# Reading a minibinder interface on an Abi-like protein

The target is an Abi-like protein from Pseudomonadota, possibly a single domain of it. Its binding site is a mostly helical surface near the C-terminus, where hydrophobic side chains lie among charged ones.

Target sequence: MILIFQMMPMNWSDLEKHFSSARLSRYRASCAGDEVKAATAYVNNMLLAEAMMPMLSVLEIALKNGIHRRLSALYHRADWWEAWASDQAFAWQSREVASAKNKLQRRSEAATTDKIVAELAFGFWSSLFNGSFQTVLWKDLRLVFPRCPKHQRKRQTISSALNLIRNLRNRVFHHEQLLWLTPSLLDLHMKGTEVIGWLDPQLVPWLAQYDRLPATWAISQGYGFG

Starting minibinder, 94 residues: MTEKIKKMVKDKSMFRKVAGVVALAIVEYLSENPSKEGKEKAKELYDFYALVSAAEALAKTPEELQQAVEELGKLLEELKENGLGKVYEEIQKL

The predicted pose of the binder on its target:
Amino acid sequence: MILIFQMMPMNWSDLEKHFSSARLSRYRASCAGDEVKAATAYVNNMLLAEAMMPMLSVLEIALKNGIHRRLSALYHRADWWEAWASDQAFAWQSREVASAKNKLQRRSEAATTDKIVAELAFGFWSSLFNGSFQTVLWKDLRLVFPRCPKHQRKRQTISSALNLIRNLRNRVFHHEQLLWLTPSLLDLHMKGTEVIGWLDPQLVPWLAQYDRLPATWAISQGYGFG
Amino acid sequence: MTEKIKKMVKDKSMFRKVAGVVALAIVEYLSENPSKEGKEKAKELYDFYALVSAAEALAKTPEELQQAVEELGKLLEELKENGLGKVYEEIQKL
């Protein structure tokens, strides 16, 4: 990985031509009008977005498969969403499953349970921790996080953490700025790493060997040797 | 600490192993220290984690690797002296 803080071959007007002044205005404003610094910040933002993908991927995939295992056990079937078909409390979830099935059909793919699980977006999975599902689902879904300390393993705590990660994921995929968040991107990455540890602490050191977000953040903030 | 420093200079994969140990120790520290003060201390550990990760990415020459390893060693001793020595202990187990 190569981070470039000082190499800006395109001038600001060229960047605005391709990325619009509306999109670039936050970077210009946050850099006090300094176009060289703003262009550097824009590049750093792309590098940070790239670096966020492993943590987001591990968290999302491990989470959805953990939920899938627990709900398959709860309903005694791999297609557990079918138990919700006539239940108005799950109407939104049932529509999301129908949408996933339609997307698979449009791609000429069989709508197997594994493919449906893979197709469902992060928001579907995080919604299962909403307050409306406290009575029906939480007793089983808390088992998705076996290493969350008991004093922290409350539905509201899990839901809040997952909503923070969902919002972060959305910012990354929508190409939004990550440099000037409160709490900071590094703080959000720390929360995501903590959630991964709640799922399985062995994932934490394994992911860390390949996770470039902490380095990329440090470099974007001016850390260096020499 | 000297022998681990020598290994890190010769084998950059050691930086990745240290990063993994540090990341896990931070998650465990947060579990044990959920207060506002504990979360602020966890940020100090996370800064160290970020520097370990950055050393692999930034150091290009043997001299830069040696400098990075020496600086990380000093920071690790500071963490130990400030009551954050669990990271130190876990690295020693490598």

Every structure and binding outcome here comes from computation rather than experiment.

At the start, binder helix 2 lies against target M190, T193, E194 and V204, while helix 3 reaches from target L186 and D187 across to P214 and Y223. Each variant is built on, and compared with, the working design, meaning the best one so far. Substitutions always refer to the binder.

## A42→Q

Q: If I introduce A42→Q, does predicted binding go down?

A: Yes, it drops. In binder helix 3, alanine only grazes target M190, whereas glutamine rests against it. Elsewhere, binder R16 leaves target Q209. A larger side chain may fit poorly here, and A42 stays.

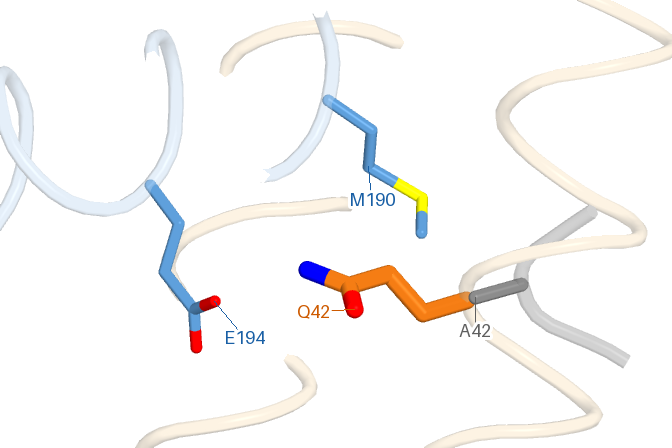
A42→Q near target M190 and E194, with the old side chain gray, the new one orange and target residues blue. In every panel, a dashed line is a polar contact in that particular model; the text goes by what most predictions agree on, which may be fewer bonds.

## L30→Y/A68→L

Q: Is the L30→Y/A68→L variant predicted to strengthen or weaken binding?

A: Predicted to weaken it. The helix 2 tyrosine keeps leucine's contacts with target M190 and E194 and adds K191, while position 68 in helix 4 still meets target F225. Helix 2 gains other contacts, but binder Y46 loses its hydrogen bond to target T193, and binder Y49 leaves target A208. The added bulk may unsettle helix 3. Neither substitution is kept.

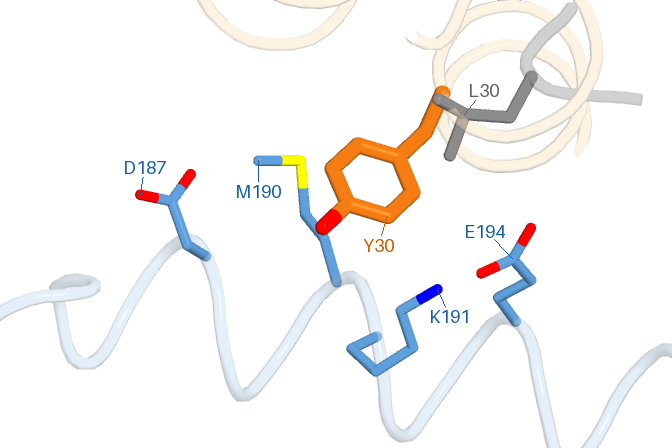
L30→Y beside target D187, M190, K191 and E194.

## T2→E/S13→T

Q: Evaluate T2→E/S13→T: is the predicted binder better, worse or equivalent?

A: Better. Neither position, in helices 1 and 2 respectively, holds a steady target contact before or after. Binder P34 newly meets target Q152, but the contacts offer no clear explanation. Both substitutions enter the working design.

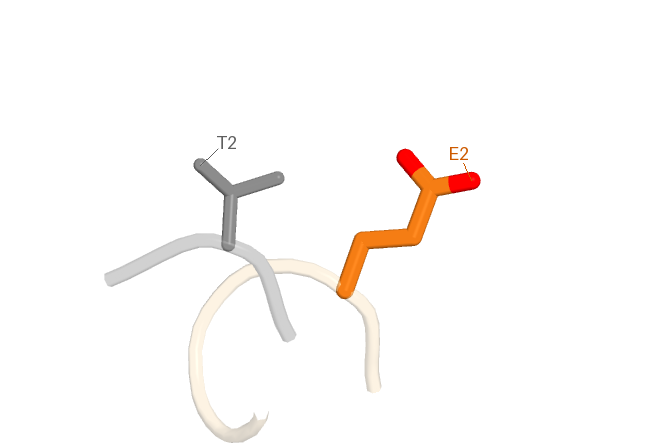
T2→E, with no target residue near enough to draw.

## S31→H

Q: Does the S31→H variant gain or lose predicted affinity?

A: It gains a great deal. Serine in helix 2 only skims target P149, H151 and Q152. Histidine settles against target P149 and W198, hydrogen-bonds to W198 and makes a backbone hydrogen bond with Q152. Its polar ring plausibly supplies both packing and bonding at this edge of the site. Binder K17 and L24 also gain contacts, while binder V27 and P34 lose some. H31 is carried forward.

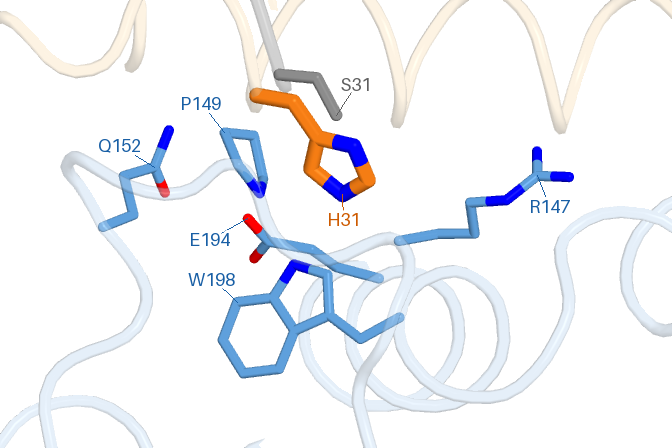
S31→H among target P149, Q152, E194 and W198.

## H31→S/D47→S

Q: What consequence does H31→S/D47→S have for modelled binding?

A: It becomes stronger. The restored S31 touches target P149 and now hydrogen-bonds to target E194 and W198. In helix 3, binder D47 sits close to the likewise negative target D187, and its serine replacement merely brushes target L186.

This variant differs from the earlier T2→E/S13→T design only by D47→S, which points to position 47 as the source of the net gain. Relieving charge repulsion may let the binder seat so that S31 finds its partners. This becomes the working design.

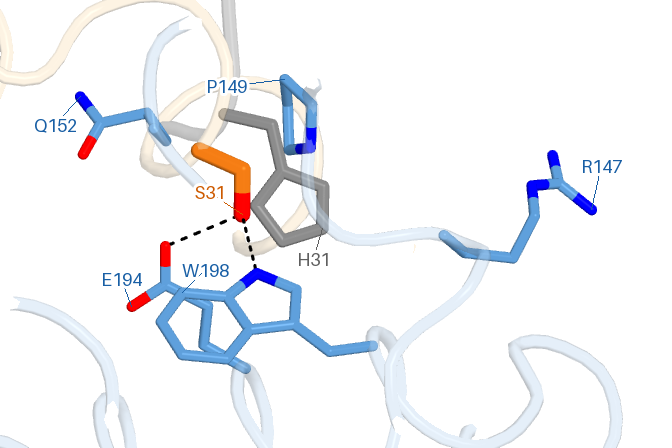
H31→S among target P149, Q152, E194 and W198.

## S53→L

Q: If I introduce S53→L, does predicted binding go down?

A: No, it holds steady. Either side chain in helix 3 lies against target P214 and A215, so leucine's extra hydrophobic surface finds no new partner. S53 stays.

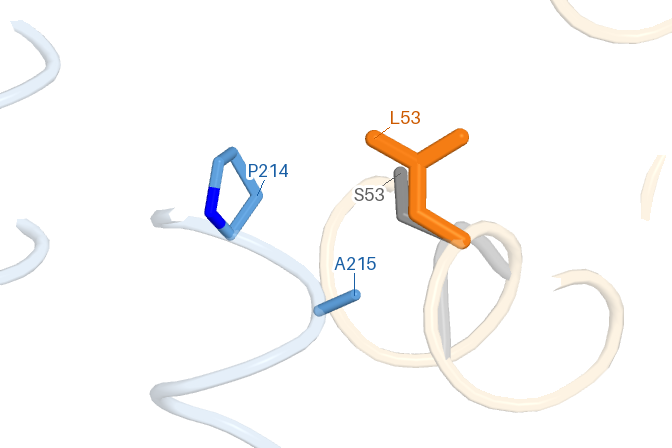
S53→L beside target P214 and A215.

## L30→R/K43→L

Q: Is L30→R/K43→L predicted to strengthen or weaken binding?

A: Neither; it stays about the same. Arginine preserves the packing against target M190 and E194 and forms a salt bridge with E194, though it nears the positive target K191. Leucine at 43 touches target D187 and M190 but gives up lysine's salt bridge to D187. Gains and losses may cancel, and neither substitution is adopted.

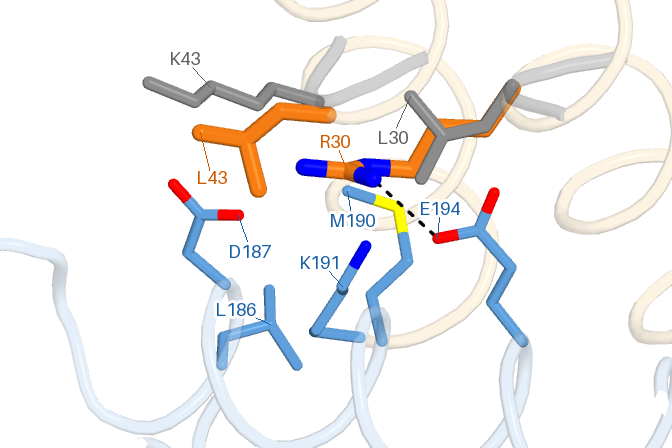
L30→R/K43→L with target D187, M190, K191 and E194.

## R16→E/S53→M

Q: Evaluate R16→E/S53→M: is the predicted binder better, worse or equivalent?

A: Equivalent. Glutamate in helix 2 replaces a like-charge encounter with target R212 by a salt bridge, but binder positions 16 and 17 both lose target Q209, perhaps offsetting that benefit. Methionine keeps serine's contacts with target P214 and A215. The working design stands.

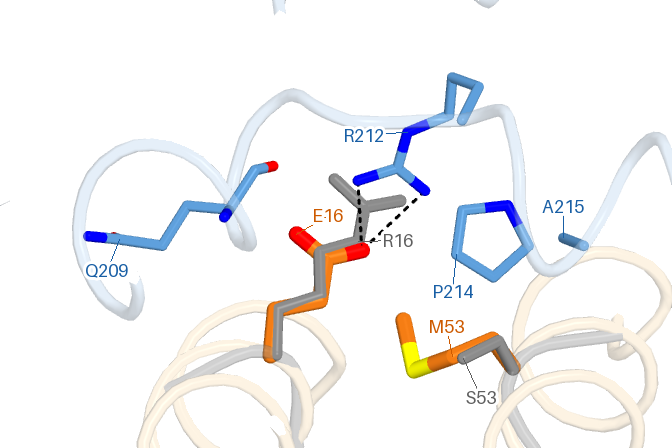
R16→E/S53→M with target Q209, R212, P214 and A215.

## A55→M/Q66→K

Q: Tell me whether A55→M/Q66→K gains or loses predicted affinity.

A: Neither; it is essentially unchanged. Alanine in helix 3 rests on target Y223, which the longer methionine hardly touches. Position 66 in helix 4 has no lasting target contact either way. Both substitutions are set aside.

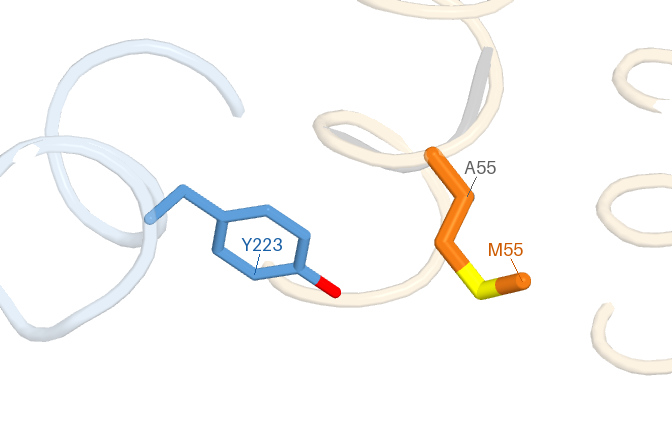
A55→M beside target Y223.

## E78→L

Q: What consequence does E78→L have for computed binding?

A: Practically none. Neither glutamate nor leucine at this helix 4 position engages the target, which probably explains the indifference. E78 remains.

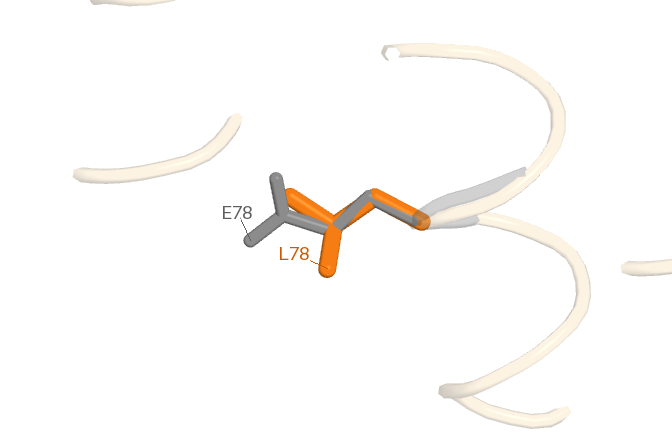
E78→L, with no target residue within drawing range.

## R16→L/Y46→L

Q: If I introduce R16→L/Y46→L, does predicted binding go down?

A: Yes, it drops sharply. Binder Y46 in helix 3 nestles against target L186, H189 and M190 and hydrogen-bonds to H189 and T193. Leucine, lacking the ring and hydroxyl, keeps only the L186 and M190 contacts. Position 16 still meets target Q209, while other contacts along helix 2 rearrange. Losing tyrosine is the likelier cause, although the pair does not isolate it. The variant is discarded.

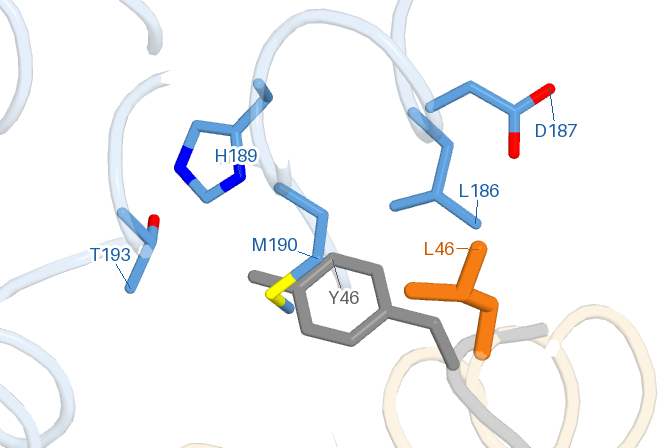
Y46→L among target L186, H189, M190 and T193.

## A42→L/Y46→M

Q: Is A42→L/Y46→M predicted to strengthen or weaken binding?

A: Predicted to weaken it. Methionine also reaches target L186 and M190 without bonding to H189 or T193, and leucine at 42 loses alanine's contact with target M190. Either substitution could contribute, but hydrophobic packing alone again seems a poor replacement for tyrosine. Binder A42 and Y46 stay.

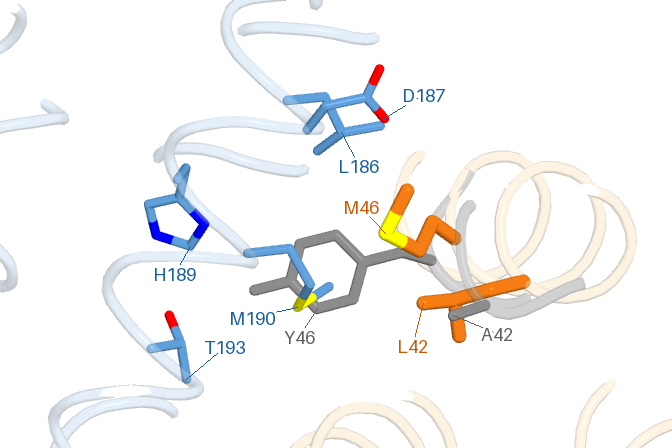
A42→L/Y46→M among target L186, H189, M190 and T193.

## S47→Y

Q: Evaluate S47→Y: is the predicted binder better, worse or equivalent?

A: Equivalent. Tyrosine lies against target L186 and W217, where serine only brushes L186, but binder K43 loses its salt bridge to target D187. There appears to be room for a ring without net benefit, so S47 stays.

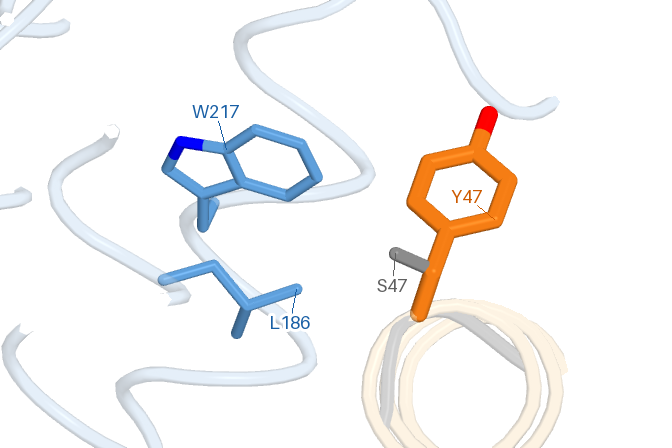
S47→Y beside target L186 and W217.

## V27→I/E28→Q

Q: Does V27→I/E28→Q gain or lose predicted affinity?

A: Neither; it is about the same. In helix 2, isoleucine retains valine's contacts with target T193 and E194 and adds V204. Position 28 skims target P201 whether charged or neutral. These conservative substitutions seem tolerated but are not kept.

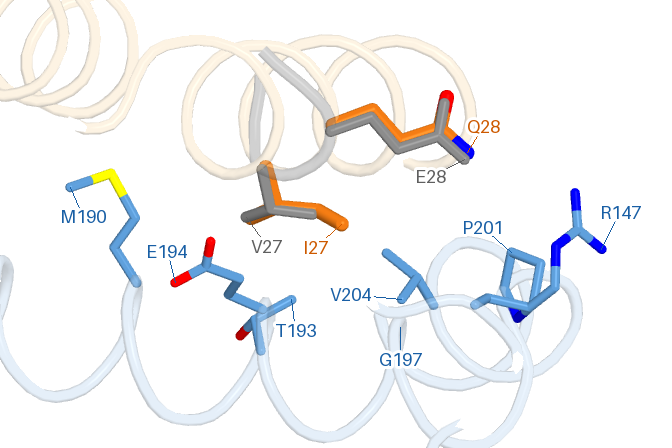
V27→I/E28→Q with target T193, E194, P201 and V204.

## K7→E/Q92→L

Q: What consequence does K7→E/Q92→L have for modelled binding?

A: None of note. The charge reversal in helix 1 and the added hydrophobe in helix 5 both fall at positions without steady target contacts. The working design is unchanged.

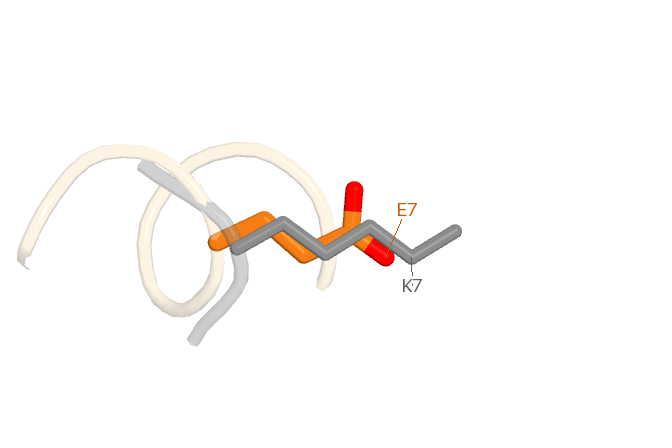
K7→E, with no target residue close enough to show.

## L30→P/A50→L

Q: If I introduce L30→P/A50→L, does predicted binding go down?

A: Yes, it falls steeply. Proline abandons target M190 and E194 and only grazes H151, while neighbouring binder S31 loses its hydrogen bonds to target E194 and W198. Position 50 keeps its contacts with target L186 and P214. Proline lacks a backbone amide hydrogen and probably distorts helix 2, though crowding at 50 cannot be excluded. Neither is kept.

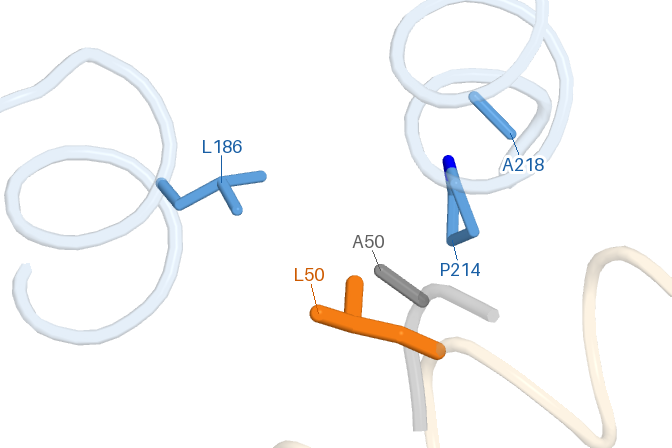
A50→L beside target L186, P214 and A218.

## S47→F/A55→I

Q: Is S47→F/A55→I predicted to strengthen or weaken binding?

A: Neither; it stays roughly level. Phenylalanine reaches target L186, W217 and Y223, but binder positions 54 and 55 lose Y223. Binder S53 also leaves target P214, and binder K43 loses its salt bridge. The new packing may simply balance these losses, and the working design stands.

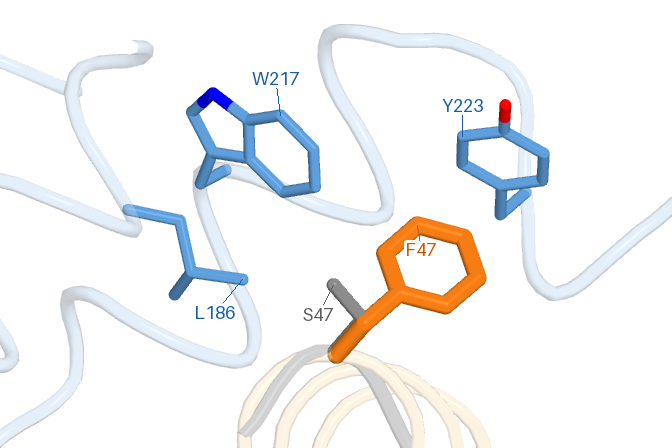
S47→F among target L186, W217 and Y223.

## S53→M

Q: Evaluate S53→M alone: is the predicted binder better, worse or equivalent?

A: Equivalent. Like serine and leucine, methionine meets target P214 and A215, suggesting that extra length adds little here. S53 is retained.

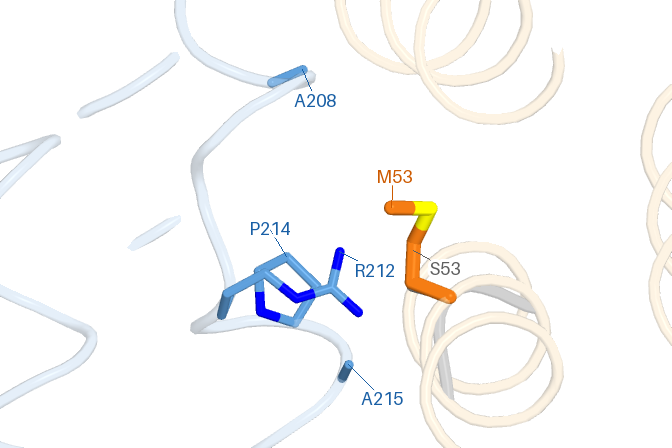
S53→M with target A208, R212, P214 and A215.

## The resulting design

The best design comes from the H31→S/D47→S variant and is predicted to bind far better than the start. Its net substitutions are T2→E/S13→T/D47→S, since position 31 returns to serine.

Final sequence: MEEKIKKMVKDKTMFRKVAGVVALAIVEYLSENPSKEGKEKAKELYSFYALVSAAEALAKTPEELQQAVEELGKLLEELKENGLGKVYEEIQKL

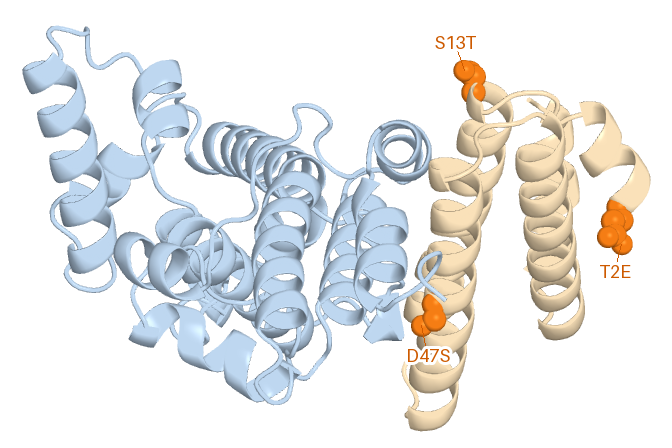
The final complex, with the target pale blue, the binder pale orange and side chains that differ from the start as orange spheres.

## What this target wants

The predictions favor an interface carried by binder helices 2 and 3. On helix 3, they favor tyrosine at 46, which combines packing with hydrogen bonds to target H189 and T193, and a small alanine at 42. Position 47, near target D187, does best uncharged, with serine, tyrosine and phenylalanine variants faring alike. Small binder residues at 50, 53, 54 and 55 suffice to cover target P214, A215 and Y223.

On helix 2, the favored designs place leucine or arginine at 30 against target M190 and E194, and serine or histidine at 31 within hydrogen-bonding reach of target W198.

The predictions argue against aspartate at 47 and glutamine at 42 and, on the evidence of paired substitutions, against proline or tyrosine at 30 and purely hydrophobic replacements for binder Y46.